User: How can a nanobody grip a site where oily side chains lie among charged ones, spread over helices and loops? The target is the bacteriophage Gp15 protein from Bacillota.

Target sequence: MKRLLLSARLIQNHVVNLLLDDAPDHITVCGQVIPIKTDFRTWIRFENTMLKDCDNEERFKAILDVMNGIYSDIPEFMDQVLWFYQCGIIQSGKGTGRAKRVYDFENDQYMIYSVFRQYYNIDLTTAQLHWWIFKQLFIELPEDSTIKKVMMYRSIRITSSMSPEQRRYYAEMKRIYALPDNRTAEQRAASFATLLAGGMNIKEP

Starting nanobody: QLQLVESGGGLVQAGGSMRLSCAASRNIFFDAMGWHRQAPGKQRELVAKIQYGRTDYADSVKGRFTISRDNTKNTVYLQMNSLKVEDTAVYYCAADDFFTGVEYWGQGTQVTVSS

Co-folded model of the target and the binder:
């Protein structure tokens, strides 16, 4: 059991009450106040870049983009950027979980746009939303919304306690709404070479 | 993807020192890095971890072991001093990508401490 603890545990105990306080528009690093971009589109681009199997140069450029070209080697700098990205939520504890992603802002863009329009009357193509506000609205979408149903299909475990009809239904929904497989041609070739070397009929991972 | 290769293990007398290395196949700047060990008949346990220059250690090795990283060489080290017979184990390097949550493991290197 060995989930390494995230650096966010070491971030200062900022408590932001969005009902009383403006959502943050800067971070504080060693007493220095540094502006940070707040638009949700900027942070969607940041997240998409960080989730790709891209080189670290692209990850650094994403950091510079959200930090208006400012970067520091001080560990507190990255802790504060991650604090902002995580919407001020500090998590600590030992976990082994690799929760599967159940949504993707690129793959699910049409559903997400539509549900924001439907439930909030917000046009995401023109809206001016702070990243924290956008994320909160996304998290609190009704469970019967299309995107929340799709997230449930992606996450539900099919068990023997379900009827055969339920199992078939959820298996089909998982197939229909599966997120894209991002394996590279190199990963596929390695799986094929392993099959040939072992003489096994094994599915690609 | 990330491959991790441990080296530097072997036989050492109690009280001695040894340095393990973990070479990564790509830059590990955004990864939390760690060392685990598994003694015969025991469960694998975390020994040390490092992220952005912050470190944490198991109580059994505090003051004797030091984890460090050299980002220019994509390498993580475990300096083990004042070794005890109880430190005998296979030592595994591990990485955890902050953003994806993907875990990577090395194949392990044997450390044997003789009395």
């Amino acid at each position: 059991m060995k989930r390494l603890l995230l650096s966010a545990r070491l971030i200062q105990n900022h408590v932001v009450n969005l009902l009383l306080d403006d959502a943050p528009d800067h971070i504080t690093v060693c007493g220095q106040v540094i502006p940070i971009k707040t638009d949700f589109r900027t942070w969607i681009r940041f997240e998409n870049t960080m989730l790709k199997d891209c080189d670290n140069e692209e990850r650094f450029k994403a950091i510079l983009d959200v930090m208006n070209g400012i970067y520091s080697d001080i560990p507190e700098f990255m802790d504060q950027v991650l604090w902002f990205y995580q919407c001020g939520i500090i998590q600590s504890g030992k976990g082994t979980g690799r929760a599967k992603r159940v949504y993707d802002f690129e793959n699910d863009q049409y559903m997400i746009y539509s549900v924001f329009r439907q439930y909030y009357n917000i046009d995401l193509t023109t809206a001016q939303l702070h990243w924290w506000i956008f994320k909160q609205l996304f998290i609190e979408l009704p469970e019967d919304s299309t995107i929340k149903k799709v997230m449930m299909y992606r996450s539900i475990r099919i068990t023997s306690s379900m009827s055969p009809e339920q199992r078939r239904y959820y298996a089909e929904m998982k197939r229909i709404y599966a997120l894209p497989d991002n394996r590279t041609a190199e990963q596929r070739a390695a799986s094929f070479a392993t099959l040939l070397a072992g003489g096994m009929n094994i599915k690609e991972p | 993807q990330l491959q991790l290769v441990e080296s530097g293990g072997g036989l050492v007398q109690a009280g001695g020192s040894m340095r393990l290395s973990c070479a990564a196949s790509r830059n590990i700047f955004f990864d939390a890095m760690g060392w685990h060990r598994q003694a015969p008949g025991k469960q694998r346990e975390l020994v040390a971890k490092i992220q952005y220059g912050r470190t944490d250690y198991a109580d059994s090795v505090k003051g004797r072991f030091t984890i460090s990283r050299d980002n220019t060489k994509n390498t993580v080290y475990l300096q083990m001093n004042s070794l005890k017979v109880e430190d005998t184990a296979v030592y595994y390097c591990a990485a955890d990508d902050f953003f994806t949550g993907v875990e990577y493991w090395g194949q392990g290197t044997q450390v044997t401490v003789s009395s």

Advisor: It has to cover nonpolar surface without leaving buried charges unpaired. All structures and outcomes here are computed and would need confirming by experiment. Numbering is sequential along each chain.

User: What do the binder substitutions R54L and T100I do?

Advisor: Arg54 in CDR2 grazes target Ser7, and Thr100 in CDR3 rests on target Leu51. The variant scores below the start, which remains the running best. No reliable pose emerges, so contacts cannot explain the drop.

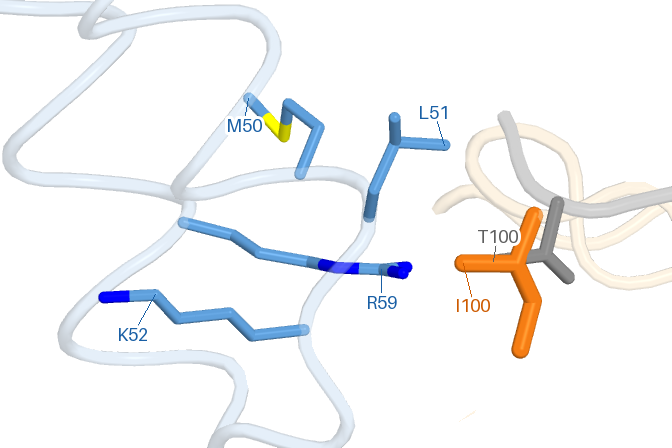
T100I overlaid on the earlier pose near target Leu51, with the old side chain gray, the new orange and target residues blue. Only one of the repeated predictions is pictured each time, with dashes for its possible hydrogen bonds; only those that persist from model to model count as bonds in the text.

User: What about N27L with D96Q?

Advisor: Asn27 in CDR1 hydrogen-bonds to target Asn56, while Asp96 in CDR3 forms a salt bridge with target Arg3. This pair scores about level with the start and is not kept. In a shifted pose, Leu27 only brushes Asn56 and Gln96 has no stable partner, suggesting those polar links are dispensable or compensated.

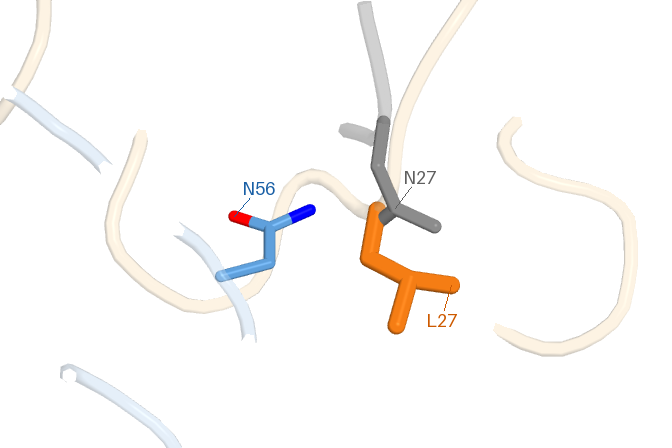
N27L beside target Asn56.

User: And F30Y with K49R?

Advisor: Phe30 in CDR1 lies against target Ile63 and Met78, and Lys49 in CDR2 against target Leu4. Scoring below the start, the variant is dropped. Its pose is uncertain, and neither substitution can be blamed alone.

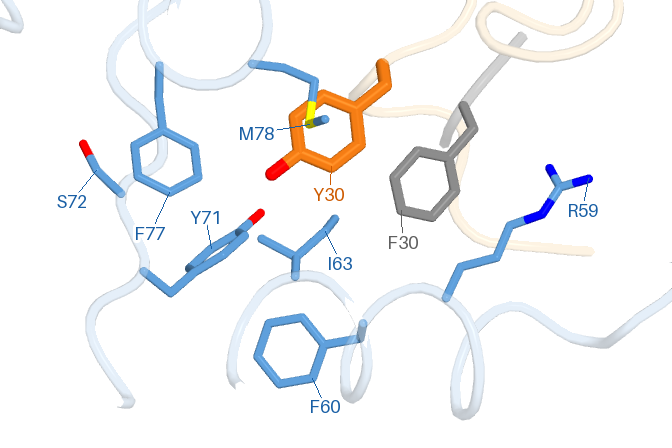
F30Y near target Phe60, Ile63 and Met78.

User: What if F30Y comes with D31Y?

Advisor: Phe30 has those same contacts, while its neighbor Asp31 has no lasting ones. This combination scores above the start and becomes the running best. The pose shifts, Tyr30 meets target Asn56, Arg59 and Ile63, and binder Asn27 loses a hydrogen bond to Asn56. Tyr31 finds no steady partner, so the source of the gain is unclear.

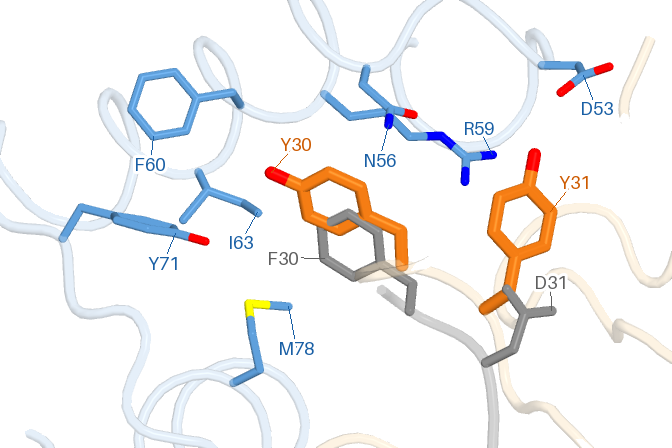
F30Y and D31Y with target Asn56, Arg59 and Ile63.

User: How do Y52S and Y104I fare?

Advisor: Tyr52 in CDR2 covers Pro75, Met78, Asp79 and Leu82 on a target helix; Tyr104 in CDR3 makes no consistent contact. The variant scores below the running best. As the binder shifts, Ser52 hydrogen-bonds to Asp79, binder Arg54 loses its salt bridge to that residue, and Ile104 stays unengaged. Uncovering the helix probably costs more than the new bond returns.

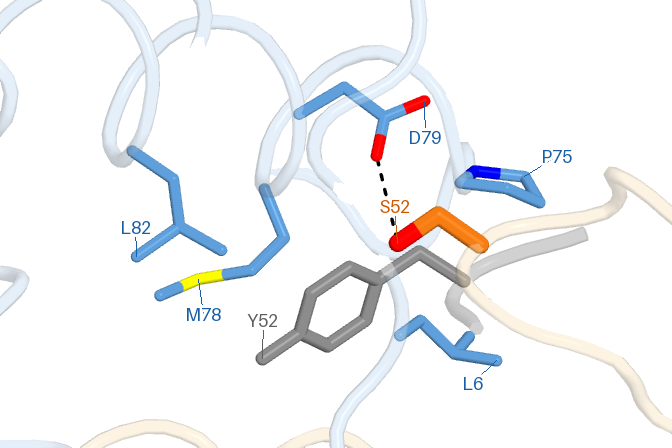
Y52S facing target Pro75, Met78, Asp79 and Leu82.

User: What happens with F98Q alone?

Advisor: Phe98 in CDR3 sits against target Leu82, Tyr85 and Gln86. Glutamine scores below the running best. No dependable pose is predicted, but a polar amide is plausibly a poor replacement for a ring beside leucine and tyrosine.

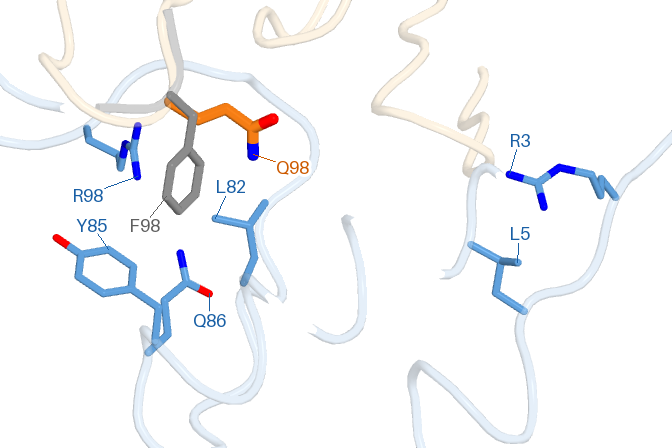
F98Q near target Leu82, Tyr85 and Gln86.

User: And Y52F?

Advisor: Binder Tyr52 still spans target Pro75, Met78, Asp79 and Leu82. Without its hydroxyl, the design scores above the running best and replaces it. Phe52 keeps all those contacts except Asp79. With the pose adjusting, binder Asn27 regains its hydrogen bond to target Asn56, while binder Arg54 loses the Asp79 salt bridge. The ring seems to be what this largely nonpolar patch needs.

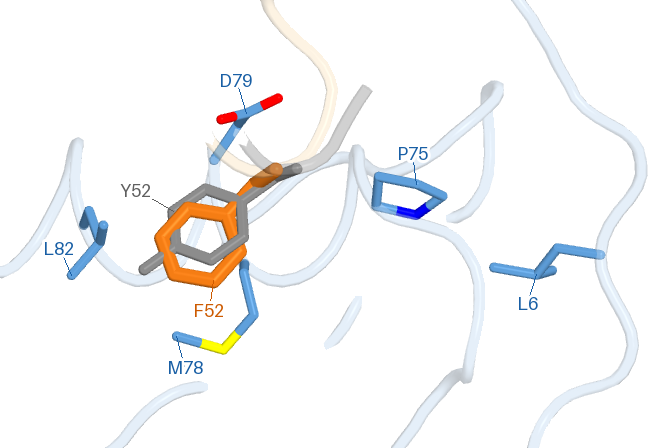
Y52F against target Pro75, Met78 and Leu82.

User: What does T100A do?

Advisor: Binder Thr100 leans on target Leu51. The alanine variant scores far below the running best. In a shifted pose, Ala100 only skims target Met50, Leu51 and Asn182, so it may be too small. Bulk alone may not suffice either, since isoleucine was part of an earlier losing pair.

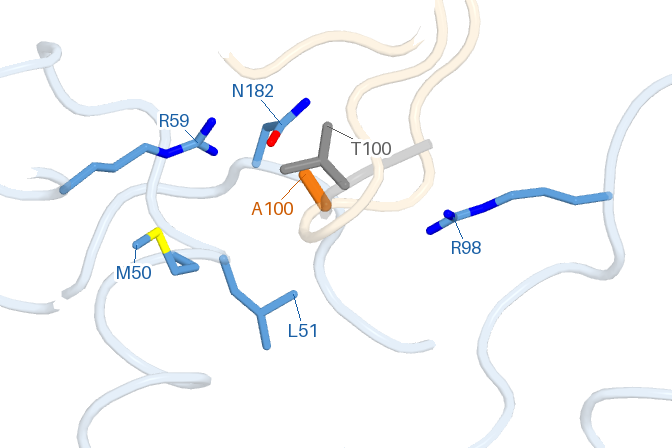
T100A with target Met50, Leu51 and Asn182.

User: How about F29S with Y30F?

Advisor: In CDR1, Phe29 touches target Met78, and Tyr30 touches target Asn56, Arg59 and Ile63. The result scores above the running best, and both substitutions carry forward. The pose moves, leaving Ser29 lightly against target Asn56 and Phe60, while Phe30 adds Phe60 and Met78 to the tyrosine's contacts. A smaller neighbor may let the ring settle into this hydrophobic patch, though the two effects are not separated.

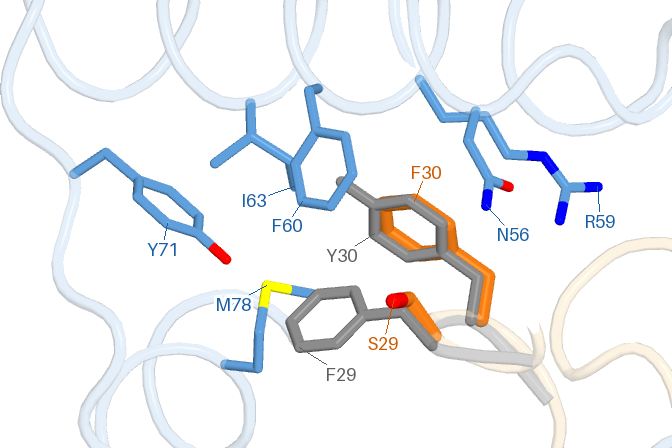
F29S and Y30F near target Phe60, Ile63 and Met78.

User: What comes of D56S with D96E?

Advisor: Asp56 in CDR2 grazes target Gly93, and binder Asp96 now pairs with target Arg98. This variant scores below the running best. The pose shifts and neither new residue holds a contact. Glutamate keeps the charge, so its extra length may spoil the salt bridge, but D56S could also contribute.

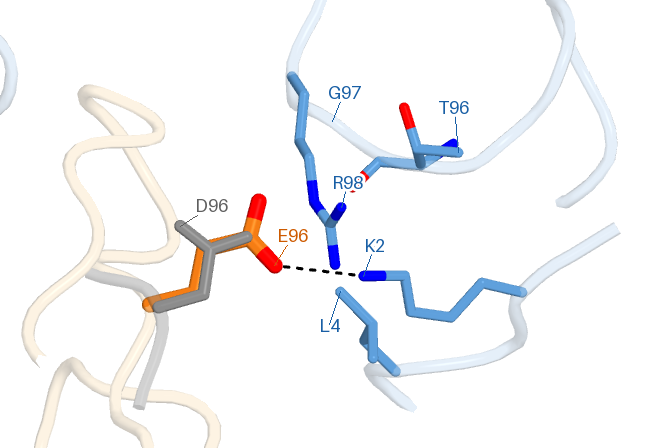
D96E near target Lys2, Leu4 and Arg98.

User: And D56Q with F99V?

Advisor: Binder Asp56 again just reaches target Gly93, while Phe99 in CDR3 nestles among target Phe46, Met50, Leu82 and Tyr85. Together the substitutions score far below the running best. The nanobody binds differently in the model, with Gln56 unengaged and Val99 against target Arg59 and Arg188, its backbone hydrogen-bonded to target Ser191. Valine probably cannot fill the space that held the ring.

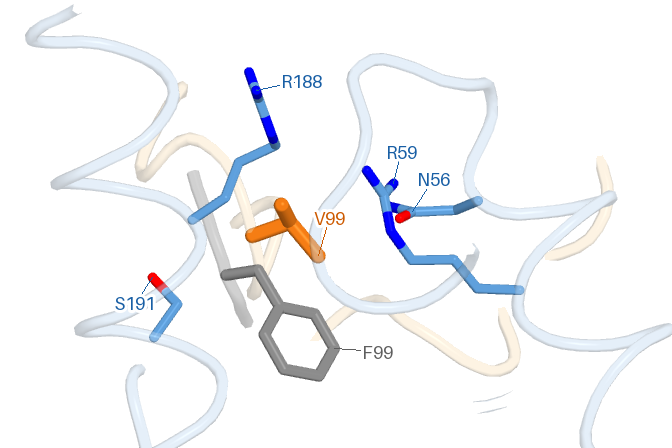
F99V with the old binder overlaid on the new pose, near target Arg59, Arg188 and Ser191.

User: What about A32V with E103L?

Advisor: Ala32 in CDR1 has no stable contact, and Glu103 in CDR3 brushes target Arg98. The pair scores above the running best and takes its place. Both new side chains meet target Leu4, and Leu103 also reaches target Met1. Binder Lys49 gains hydrogen bonds to the target backbone at Leu4 and Leu5, as does binder Gln51 at Leu6. The added nonpolar surface may hold the target's N-terminal loop where these bonds can form.

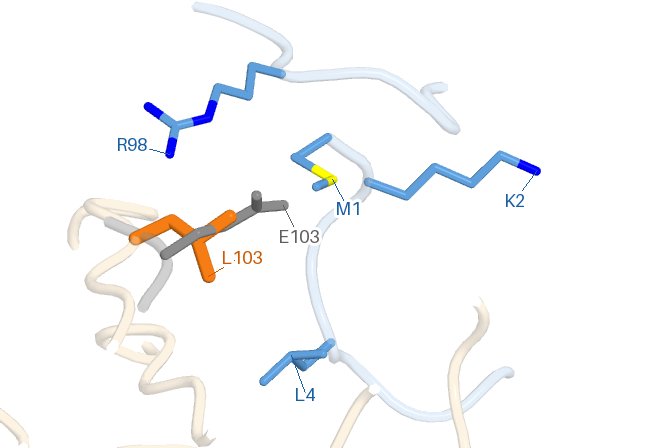
E103L with target Met1, Leu4 and Arg98.

User: How do G53W and R54V fare?

Advisor: In CDR2, the Gly53 backbone hydrogen-bonds to target Asp79; Arg54 again forms a salt bridge there and lies along target Leu6 and Ile11. The variant scores far below the running best. Trp53 meets target Asn13, Asp79 and Trp83 in a shifted pose, but Val54 is disengaged. Binder Val32 leaves target Leu4, and binder Lys49 loses its bonds to the target backbone. Added bulk, lost charge or both could be responsible.

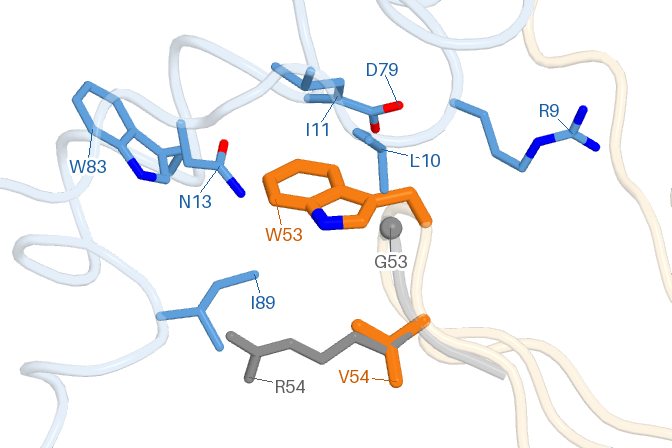
G53W and R54V with the old binder overlaid on the new pose, near target Asn13, Asp79 and Trp83.

User: And Q51W with R54G?

Advisor: Gln51 in CDR2 touches target Leu6 and bonds to its backbone, while binder Arg54 spans target Leu6, Ile11 and Asp79. Here the design scores far below the running best. Trp51 lands on target Gly93, Gly54 holds nothing, and the shift takes binder Val32 and Lys49 off target Leu4. The original polar side chains likely help align CDR2 with that loop.

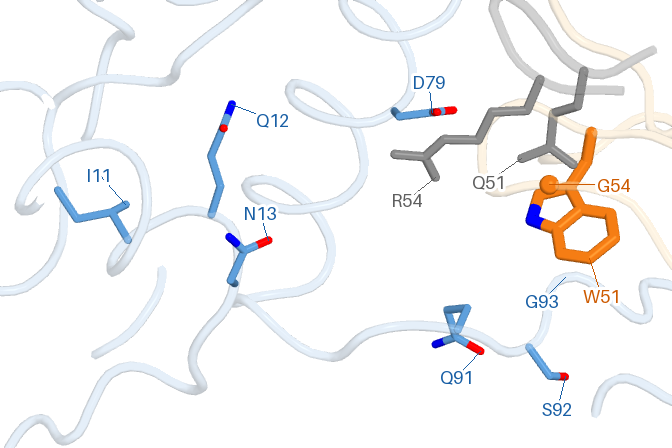
Q51W and R54G near target Ile11, Asp79 and Gly93.

User: What does F52M do?

Advisor: Binder Phe52 presses on target Met78 and Leu82. Methionine scores far below the running best. It contacts target Asp79 instead, and in the shifted pose binder Lys49 loses its hydrogen bonds to target Leu4 and Leu5. Hydrophobicity alone appears insufficient; a flat, rigid ring may set the position of CDR2.

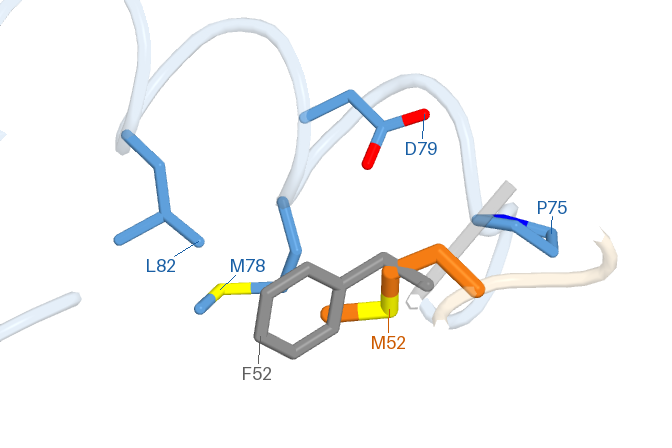
F52M beside target Met78, Asp79 and Leu82.

User: Which design is best overall?

Advisor: The one carrying F29S, D31Y, A32V, Y52F and E103L. It scores far above the start, with moderate confidence in its predicted interface.

Final sequence: QLQLVESGGGLVQAGGSMRLSCAASRNISFYVMGWHRQAPGKQRELVAKIQFGRTDYADSVKGRFTISRDNTKNTVYLQMNSLKVEDTAVYYCAADDFFTGVLYWGQGTQVTVSS

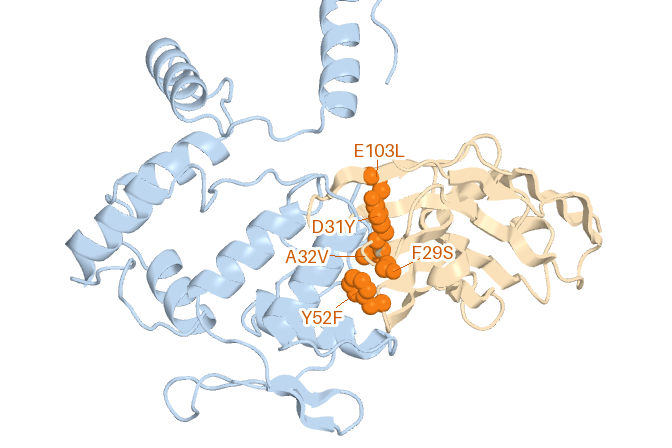
The final complex, with the target pale blue, the binder pale orange and side chains differing from the start as orange spheres.

User: So what does this target want from a binder?

Advisor: The predictions favor aromatic rings against its helices: binder Phe30 on target Phe60, Ile63 and Met78, Phe52 on target Met78 and Leu82, Phe98 on target Leu82, and Phe99 among target Phe46, Met50 and Tyr85. Alongside them sit a small binder Ser29 and Thr100, which covers target Leu51.

Along the target's N-terminal loop, they favor nonpolar binder Val32 and Leu103, with Lys49 and Gln51 hydrogen-bonding to the loop's backbone. Binder Gly53 and Arg54 engage target Asp79, while binder Asp96 and Asp97 pair with target Arg3 and Arg59.

Single substitutions argue against giving up the ring at binder position 52 or 98, or shrinking Thr100. Paired ones suggest, less directly, avoiding a smaller residue at 99, bulk at 51 or 53, and loss of Arg54.